Nanobody mutants against a Demequina ribonuclease P protein

The target was the ribonuclease P protein component of an unclassified Demequina, possibly a single domain of it.

Target sequence: MRRGSRSGRKTMVVYVERTGDASSIAGFAVSRAVGVAVVRNRVKRRLRAIAAELLPTLPAGTHLVVRALPPAAGSSYETLRRDLRDAASSALRKASL

Starting nanobody, numbered sequentially along the chain: QVQLVESGGSLVQPGGSLRLSCAASGRTIRDYAMGWFRQAPGKEREFVAAINHSGSSINYADSAKGRFTLSRDNTKNTVYLQMNSLKPDDTAVYYCAATLVALGLDRESQYDYWGQGTQVTVSS

In silico complex, binder last:
Amino acid sequence: MRRGSRSGRKTMVVYVERTGDASSIAGFAVSRAVGVAVVRNRVKRRLRAIAAELLPTLPAGTHLVVRALPPAAGSSYETLRRDLRDAASSALRKASL
Amino acid sequence: QVQLVESGGSLVQPGGSLRLSCAASGRTIRDYAMGWFRQAPGKEREFVAAINHSGSSINYADSAKGRFTLSRDNTKNTVYLQMNSLKPDDTAVYYCAATLVALGLDRESQYDYWGQGTQVTVSS
Repeated sequence: MRRGSRSGRKTMVVYVERTGDASSIAGFAVSRAVGVAVVRNRVKRRLRAIAAELLPTLPAGTHLVVRALPPAAGSSYETLRRDLRDAASSALRKASL
Repeated sequence: QVQLVESGGSLVQPGGSLRLSCAASGRTIRDYAMGWFRQAPGKEREFVAAINHSGSSINYADSAKGRFTLSRDNTKNTVYLQMNSLKPDDTAVYYCAATLVALGLDRESQYDYWGQGTQVTVSS
């Protein structure tokens, strides 16, 4: 049975699945509620960069989905980084029983 | 949930060597980064060494560099701390710890699972 969990922070919700794959990946969802296209693309680019730093620190076969919330548009890079790290860690612990 | 049991602590003379083991059960350590900490009488617990999930990254406290070697054997579900050139200052209870995320491994607050410790005494 595949285990999935989620955890939320002010700027995002992070979903974690543990798979049998050898690699880890991240996906991103930035809805219109976050802002206009330019704003959404900036948020997505920043989240992608943060996830690239985080994935190597996770167990093999960890799949993340990061869903940005409206506060992400106005938040600093460091706030996004802290939120993603904290939410991913929390969701991973839940998924690991 | 992972359970950790340390072993191999004993009395040894200065300059001697000792190998500590941390056997895990309940979960494979393949998914965990592992760390060693120690606590001398009257002192706070301090970081000794940590190793990430694959073993590709290993960090040592300054006091351990060049003398201690941390390794992992996922097939035996065990991590090892080889301690050489032991000094009286190395006297402590040594604890093994595990966490899913290999970030901030020098901080005891990062670790979710802990063993009960094994006593190492370095004395003439």

All structures and changes in binding described here were computed, not measured.

1. The binder received the replacements Asp31Glu, Thr99Lys and Leu103Ile. Asp31, in CDR1, had formed a salt bridge with target Arg18 and rested against Pro59; in CDR3, Thr99 had grazed target Arg93 and Leu103 had leaned on Arg85. The mutant's predicted affinity came out behind that of the starting design, which remained the best design so far. Glu31 kept the salt bridge but lost Pro59, Lys99 made no lasting contact, and Ile103 met target Thr57 as well as Arg85. The lost contact or the added positive charge may have hurt, but the effects could not be separated.

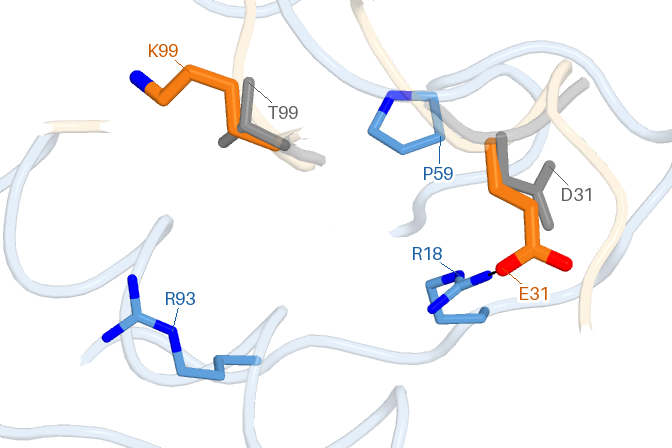
Asp31Glu and Thr99Lys with target Arg18, Pro59 and Arg93, showing old side chains in gray, new ones in orange and target residues in blue. Here and below, any dashes link polar atoms that lie close in one sampled model; the discussion ignores those that don't recur across predictions.

2. This mutant combined His53Met, Ala102His and Leu103Gln. His53, in CDR2, had lain against target Leu58 and Pro59, Ala102 had touched Thr57 and shared a backbone hydrogen bond with it, and Leu103 had contacted Arg85. With these replacements, the binder was predicted to grip far more loosely than the best design so far. It could not be placed reliably on the target, leaving the responsible replacement unidentified.

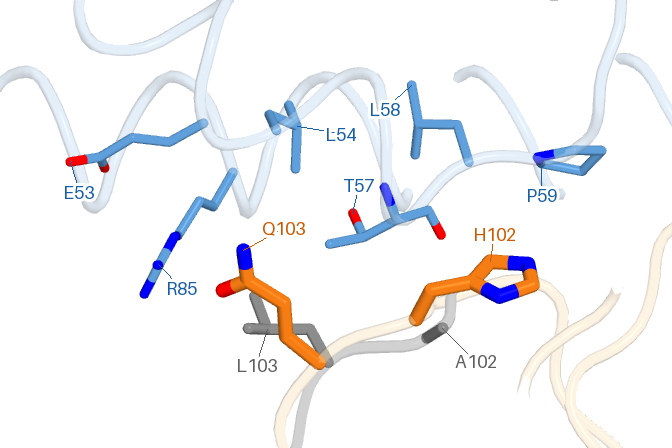
Leu103Gln and Ala102His, laid onto the earlier pose, near target Thr57, Leu58 and Arg85.

3. Asp112Trp replaced a CDR3 residue that had lain against target Arg93 and formed a salt bridge with it. The modelled complex bound far less tightly than that of the best design so far, and its arrangement was uncertain. Tryptophan is bulky and uncharged, so losing the charge pair was a plausible cause.

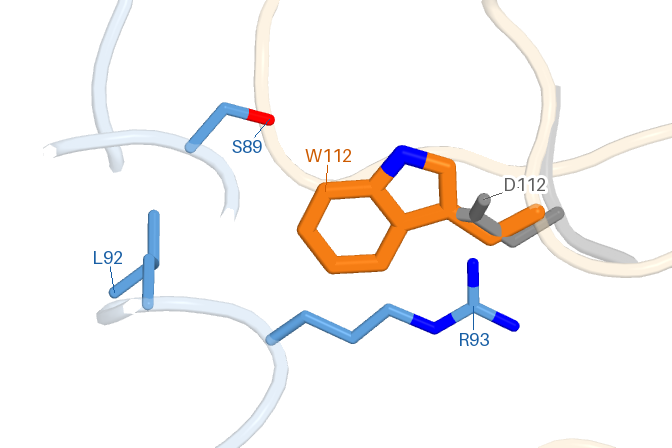
Asp112Trp with target Ser89, Leu92 and Arg93.

4. Ala102Val changed the binder residue that had sat against target Thr57, backbone bonded to backbone. In the prediction, this mutant performed far worse than the best design so far. No dependable binding geometry emerged. Valine branches right beside the main chain, which may have obstructed the close approach that the hydrogen bond required.

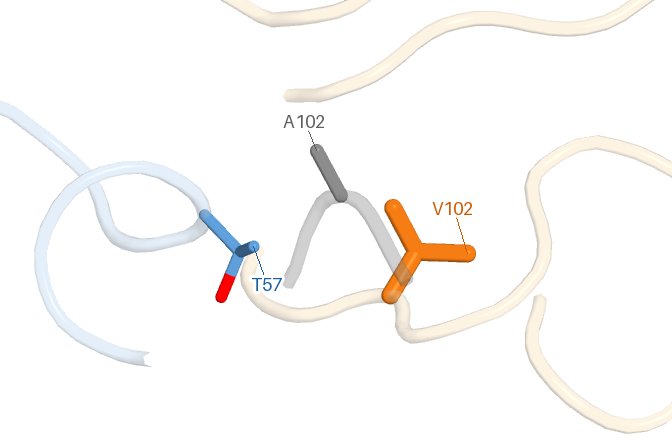
Ala102Val, laid onto the earlier pose, beside target Thr57.

5. Asp31Met, Leu103Trp and Gln110Asp were made together. Asp31 had contacted target Arg18 and Pro59, Leu103 had rested on Arg85, and Gln110 had only brushed Arg93. Predicted affinity decreased sharply from the best design so far, and the binder's position was unresolved. Methionine could not preserve the Arg18 salt bridge, although either other replacement might also have contributed.

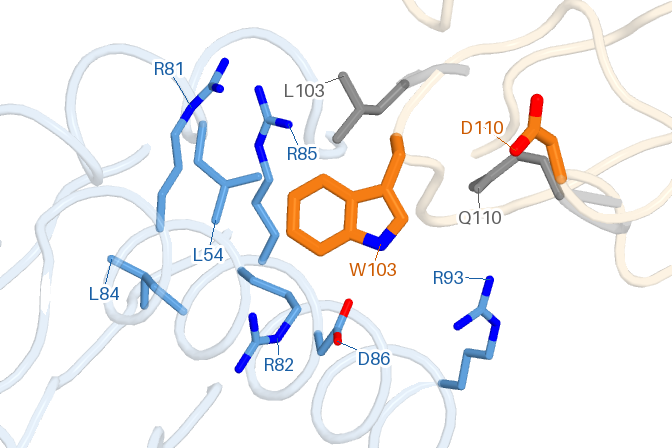
Leu103Trp and Gln110Asp, laid onto the earlier pose, near target Leu54, Arg85 and Arg93.

6. Thr99Ser removed a methyl group from a CDR3 residue that had made only glancing contact with target Arg93. The mutant's computed affinity came out ahead, making it the best design so far, and Ser99 was carried forward. The serine had no steady partner on the target, so the contacts did not explain the gain.

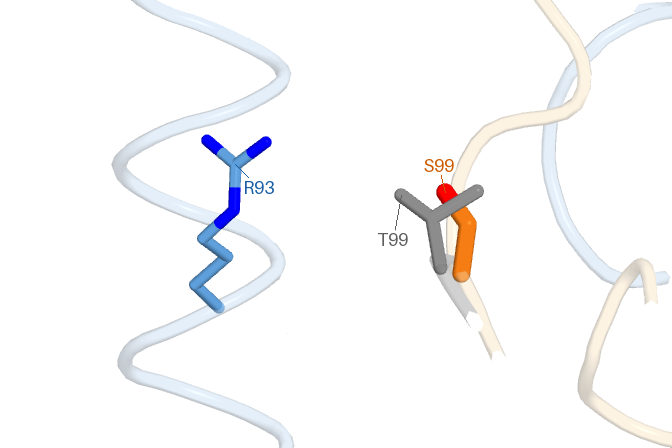
Thr99Ser near target Arg93.

7. This mutant combined Asp31Gly, Leu100Arg and Tyr113Phe. Asp31 had met target Arg18 and Pro59, Leu100 had nestled against Leu92, Arg93 and Ser96 on a target helix, and Tyr113 had made no lasting contact. The binder was expected to hold the target far more loosely than the best design so far, and no trustworthy pose was found. Losing a salt bridge and placing a positive charge near target Arg93 were both possible causes.

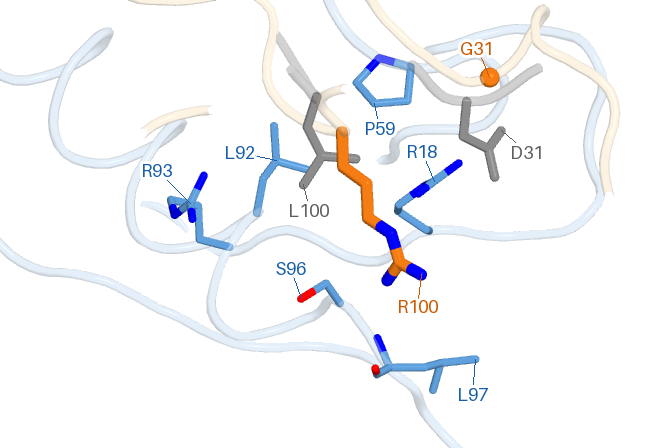
Leu100Arg and Asp31Gly with target Arg18, Pro59, Leu92 and Arg93.

8. His53Ser shortened the CDR2 side chain that had covered target Leu58 and Pro59. The complex was predicted to bind far less tightly than that of the best design so far, with no well-defined placement of the binder. In this design, the histidine ring probably supplied contact with the target loop that a small serine could not.

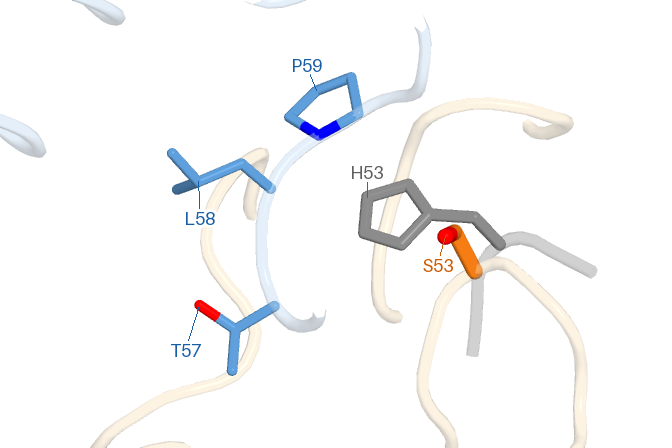
His53Ser with target Thr57, Leu58 and Pro59.

9. Asp31Lys, Ala102Asn and Tyr113Phe were made together. Asp31 had engaged target Arg18 and Pro59, Ala102 had bonded to the Thr57 backbone, and Tyr113 had lacked a steady partner. The mutant performed far worse in the computation than the best design so far, and its contacts could not be assigned. Charge reversal at binder position 31 and crowding at 102 were both reasonable suspects.

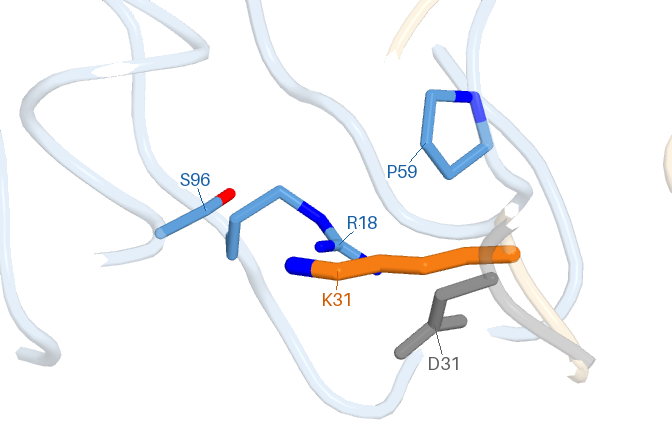
Asp31Lys, laid onto the earlier pose, near target Arg18, Pro59 and Ser96.

10. Leu103Asn replaced the CDR3 leucine that had leaned on target Arg85. Predicted affinity decreased relative to the best design so far. Asn103 scarcely reached Arg85. An arginine offers a stretch of hydrocarbon as well as a charged tip, and the polar asparagine probably covered that stretch less well than leucine had.

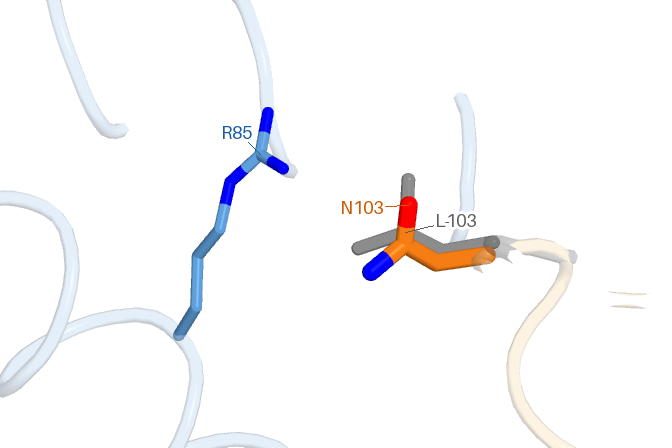
Leu103Asn beside target Arg85.

11. Val101Asn changed a CDR3 residue that had pressed against target Leu58. The mutant's predicted affinity came out far behind that of the best design so far, and its pose was unreliable. The two side chains are of similar size, so the likely problem was a polar amide on a hydrophobic surface, where it would shed water without gaining good hydrogen bonds.

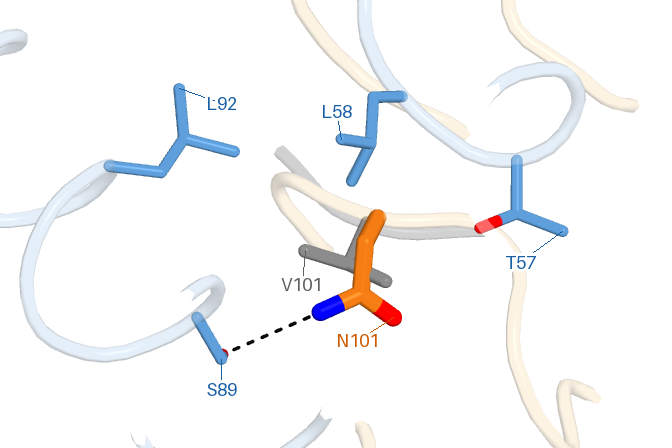
Val101Asn with target Thr57, Leu58, Ser89 and Leu92.

12. Asp112Tyr replaced the binder's salt-bridge partner for target Arg93. Once it was made, the modelled grip was far looser than that of the best design so far. Tyr112 still lay against Arg93 and formed a hydrogen bond with it. Taken with the tryptophan mutant, this suggested that an uncharged aromatic group was a poor substitute for the carboxylate, even when contact survived.

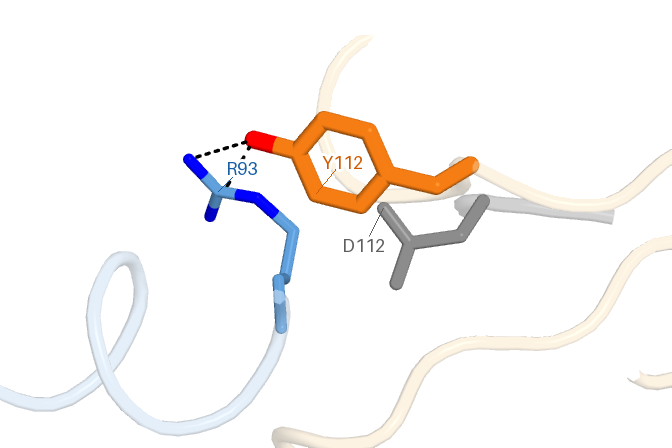
Asp112Tyr beside target Arg93.

13. Asp31Lys was made alone, at the CDR1 position that had paired with target Arg18 and touched Pro59. The computed complex bound far less tightly than that of the best design so far. Lys31 sat close to Arg18, apparently turning attraction into repulsion. This replacement could by itself have accounted for the result of mutant 9.

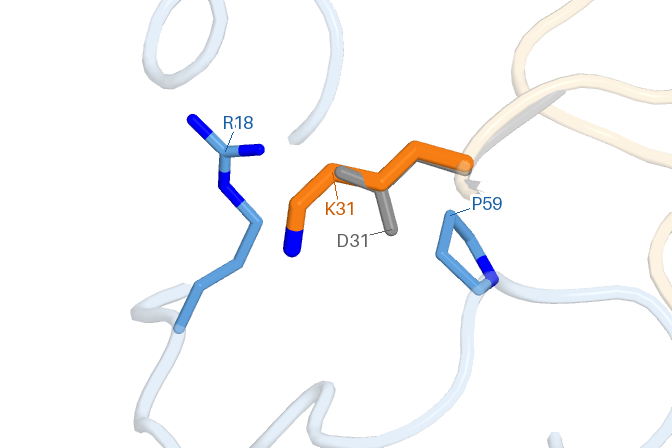
Asp31Lys with target Arg18 and Pro59.

14. This mutant combined Arg30Ser, His53Ser and Leu103Trp. Arg30 had made no persistent contact, His53 had lain on target Leu58 and Pro59, and Leu103 had touched Arg85. It was predicted to perform far worse than the best design so far, and its docking remained uncertain. His53Ser alone had done similarly in this background, so little could be learned about the other replacements.

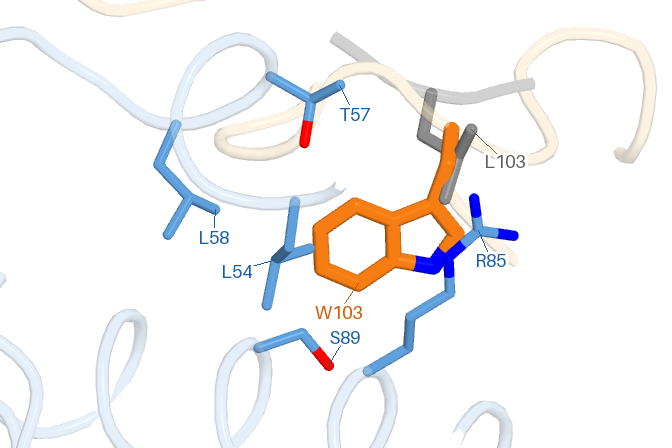
Leu103Trp with target Leu54, Leu58 and Arg85.

15. Asp31Arg replaced the binder aspartate that had met target Arg18 and Pro59. Predicted affinity fell far below that of the best design so far, and no credible arrangement was obtained. As with lysine, a positive side chain facing Arg18 probably both removed the salt bridge and repelled the target.

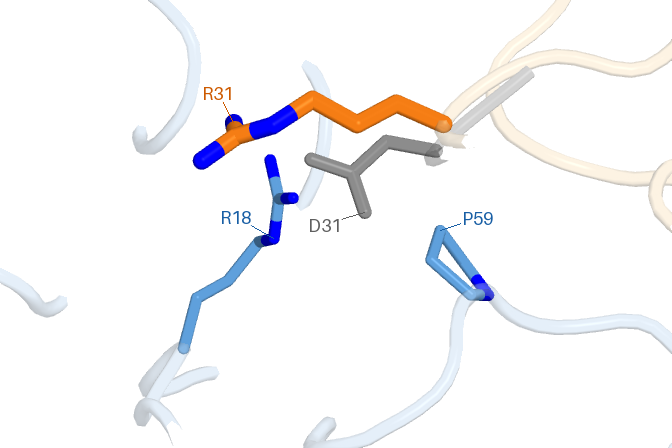
Asp31Arg with target Arg18 and Pro59.

16. Leu100Lys changed the CDR3 residue that had fitted against target Leu92, Arg93 and Ser96. The mutant's expected affinity came out far behind that of the best design so far, and the binder could not be positioned with confidence. Lysine probably suited neither the nonpolar Leu92 nor the positive Arg93, a reading consistent with the arginine in mutant 7.

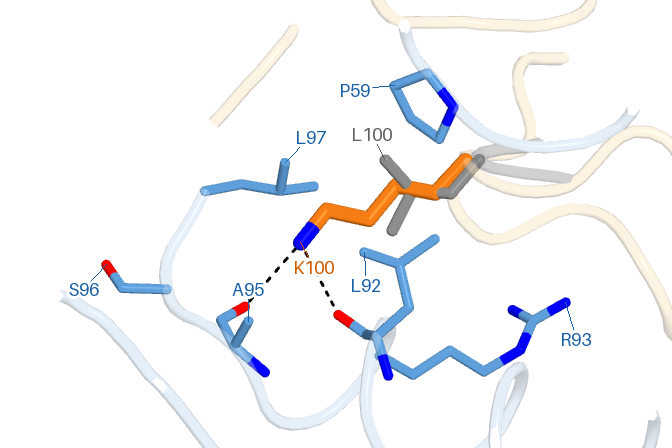
Leu100Lys with target Leu92, Arg93 and Ser96.

17. Ala33Asn, Ser54Asn and Leu103Phe were made together. Neither Ala33 in CDR1 nor Ser54 in CDR2 had touched the target consistently, while Leu103 had rested on target Arg85. The binder was predicted to grip more tightly, and all three replacements passed into the new best design so far. The pose shifted. Phe103 lay among target Ile50, Glu53, Leu54, Arg81 and Arg85, Asn33 touched Thr57 and hydrogen-bonded to its backbone, and Asn54 found no steady partner. Binder Arg27 gained a hydrogen bond to the target Arg93 backbone and contact with Leu97, and binder His53 reached Thr57, while Ala102 lost its earlier contacts there. The ring's broad contact with the target helices and the new Asn33 bond may both have helped, but neither was tested alone.

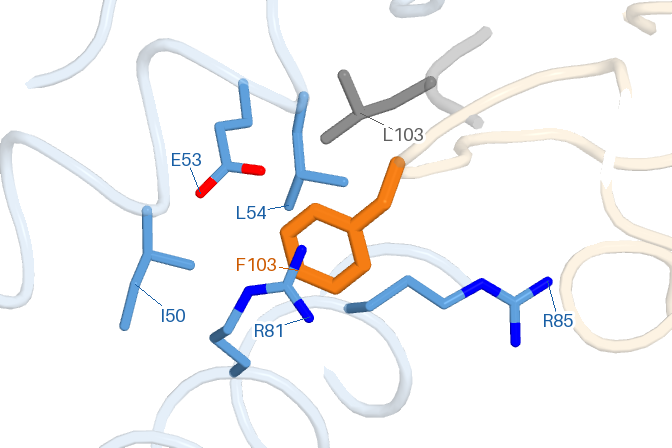
Leu103Phe, with the old binder laid onto the new pose, among target Ile50, Glu53, Leu54, Arg81 and Arg85.

18. His53Ser was made in the new background, where His53 had touched target Thr57, Leu58 and Pro59 and hydrogen-bonded to the Leu58 backbone. The modelled complex bound more tightly, and this mutant became the best design so far. Ser53 kept the bond to Leu58 without the ring's other contacts. Binder Asn52 gained a hydrogen bond to the target Pro56 backbone, while binder Ser99 lost one to Arg85. The contrast with mutant 8 suggested that, in the shifted pose, the ring was dispensable and a smaller side chain let CDR2 settle against the target backbone.

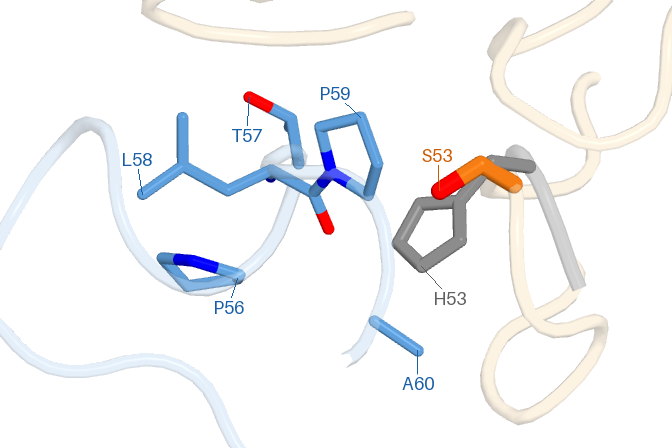
His53Ser with target Pro56, Thr57, Leu58 and Pro59.

19. This mutant combined Arg27Pro, Ser99Gly and Tyr113Asn. Arg27 had leaned on target Leu97, while Ser99 and Tyr113 had just brushed Arg85 and Arg93, respectively. It performed far worse in the prediction than the best design so far. None of the new residues held a steady contact, and binder Val101 exchanged target Leu92 for Arg85. Proline and glycine might also have altered the loop shapes, but no single cause was isolated.

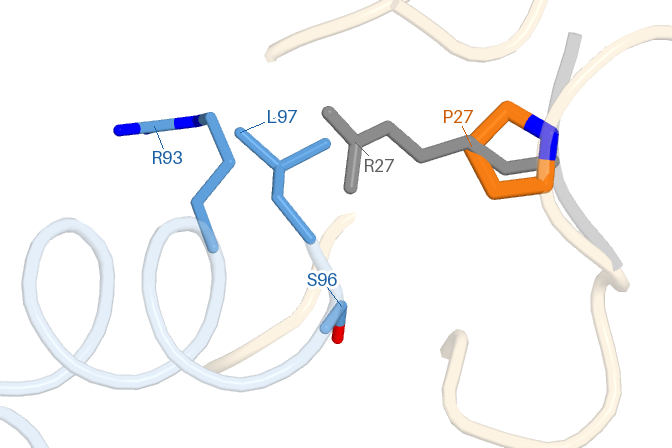
Arg27Pro with target Arg93, Ser96 and Leu97.

The best design overall was mutant 18, carrying Ala33Asn, His53Ser, Ser54Asn, Thr99Ser and Leu103Phe. It was predicted to bind far better than the starting design, with a confidently modelled interface.

Final sequence: QVQLVESGGSLVQPGGSLRLSCAASGRTIRDYNMGWFRQAPGKEREFVAAINSNGSSINYADSAKGRFTLSRDNTKNTVYLQMNSLKPDDTAVYYCAASLVAFGLDRESQYDYWGQGTQVTVSS

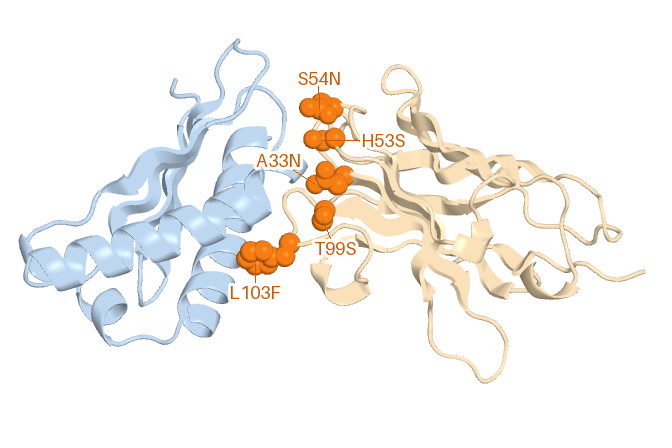
The whole final complex, with the target in pale blue, the binder in pale orange and the side chains that differ from the start as orange spheres.

The predictions favored a hydrophobic CDR3 core against the target's helices. Binder Leu100 met target Leu92 and Arg93, Val101 lay among Leu54, Leu58, Ala88, Ser89 and Leu92, and Phe103 covered the patch around Ile50, Leu54 and Arg85. Lysine at 100 and asparagine at 101 or 103 were disfavored. Phenylalanine at 103 arrived with other replacements, and tryptophan appeared only in poorly performing combinations, so bulk alone was not shown to help.

Around that core, the predictions favored aspartates facing the target's arginines. Binder Asp31 paired with Arg18, and Asp112 paired with Arg93 at first and Arg85 in the final pose. Positive residues at 31 and aromatic ones at 112 were replacements to avoid.

Along the target stretch from Pro56 to Leu58, the final model favored compact polar side chains bonding to the backbone, supplied by binder Asn33, Asn52 and Ser53. Small residues were also preferred nearby, with alanine over valine at binder position 102 and serine over threonine at 99. The preference at 53 depended on context: the predictions favored histidine in the original pose and serine only after the binder had shifted.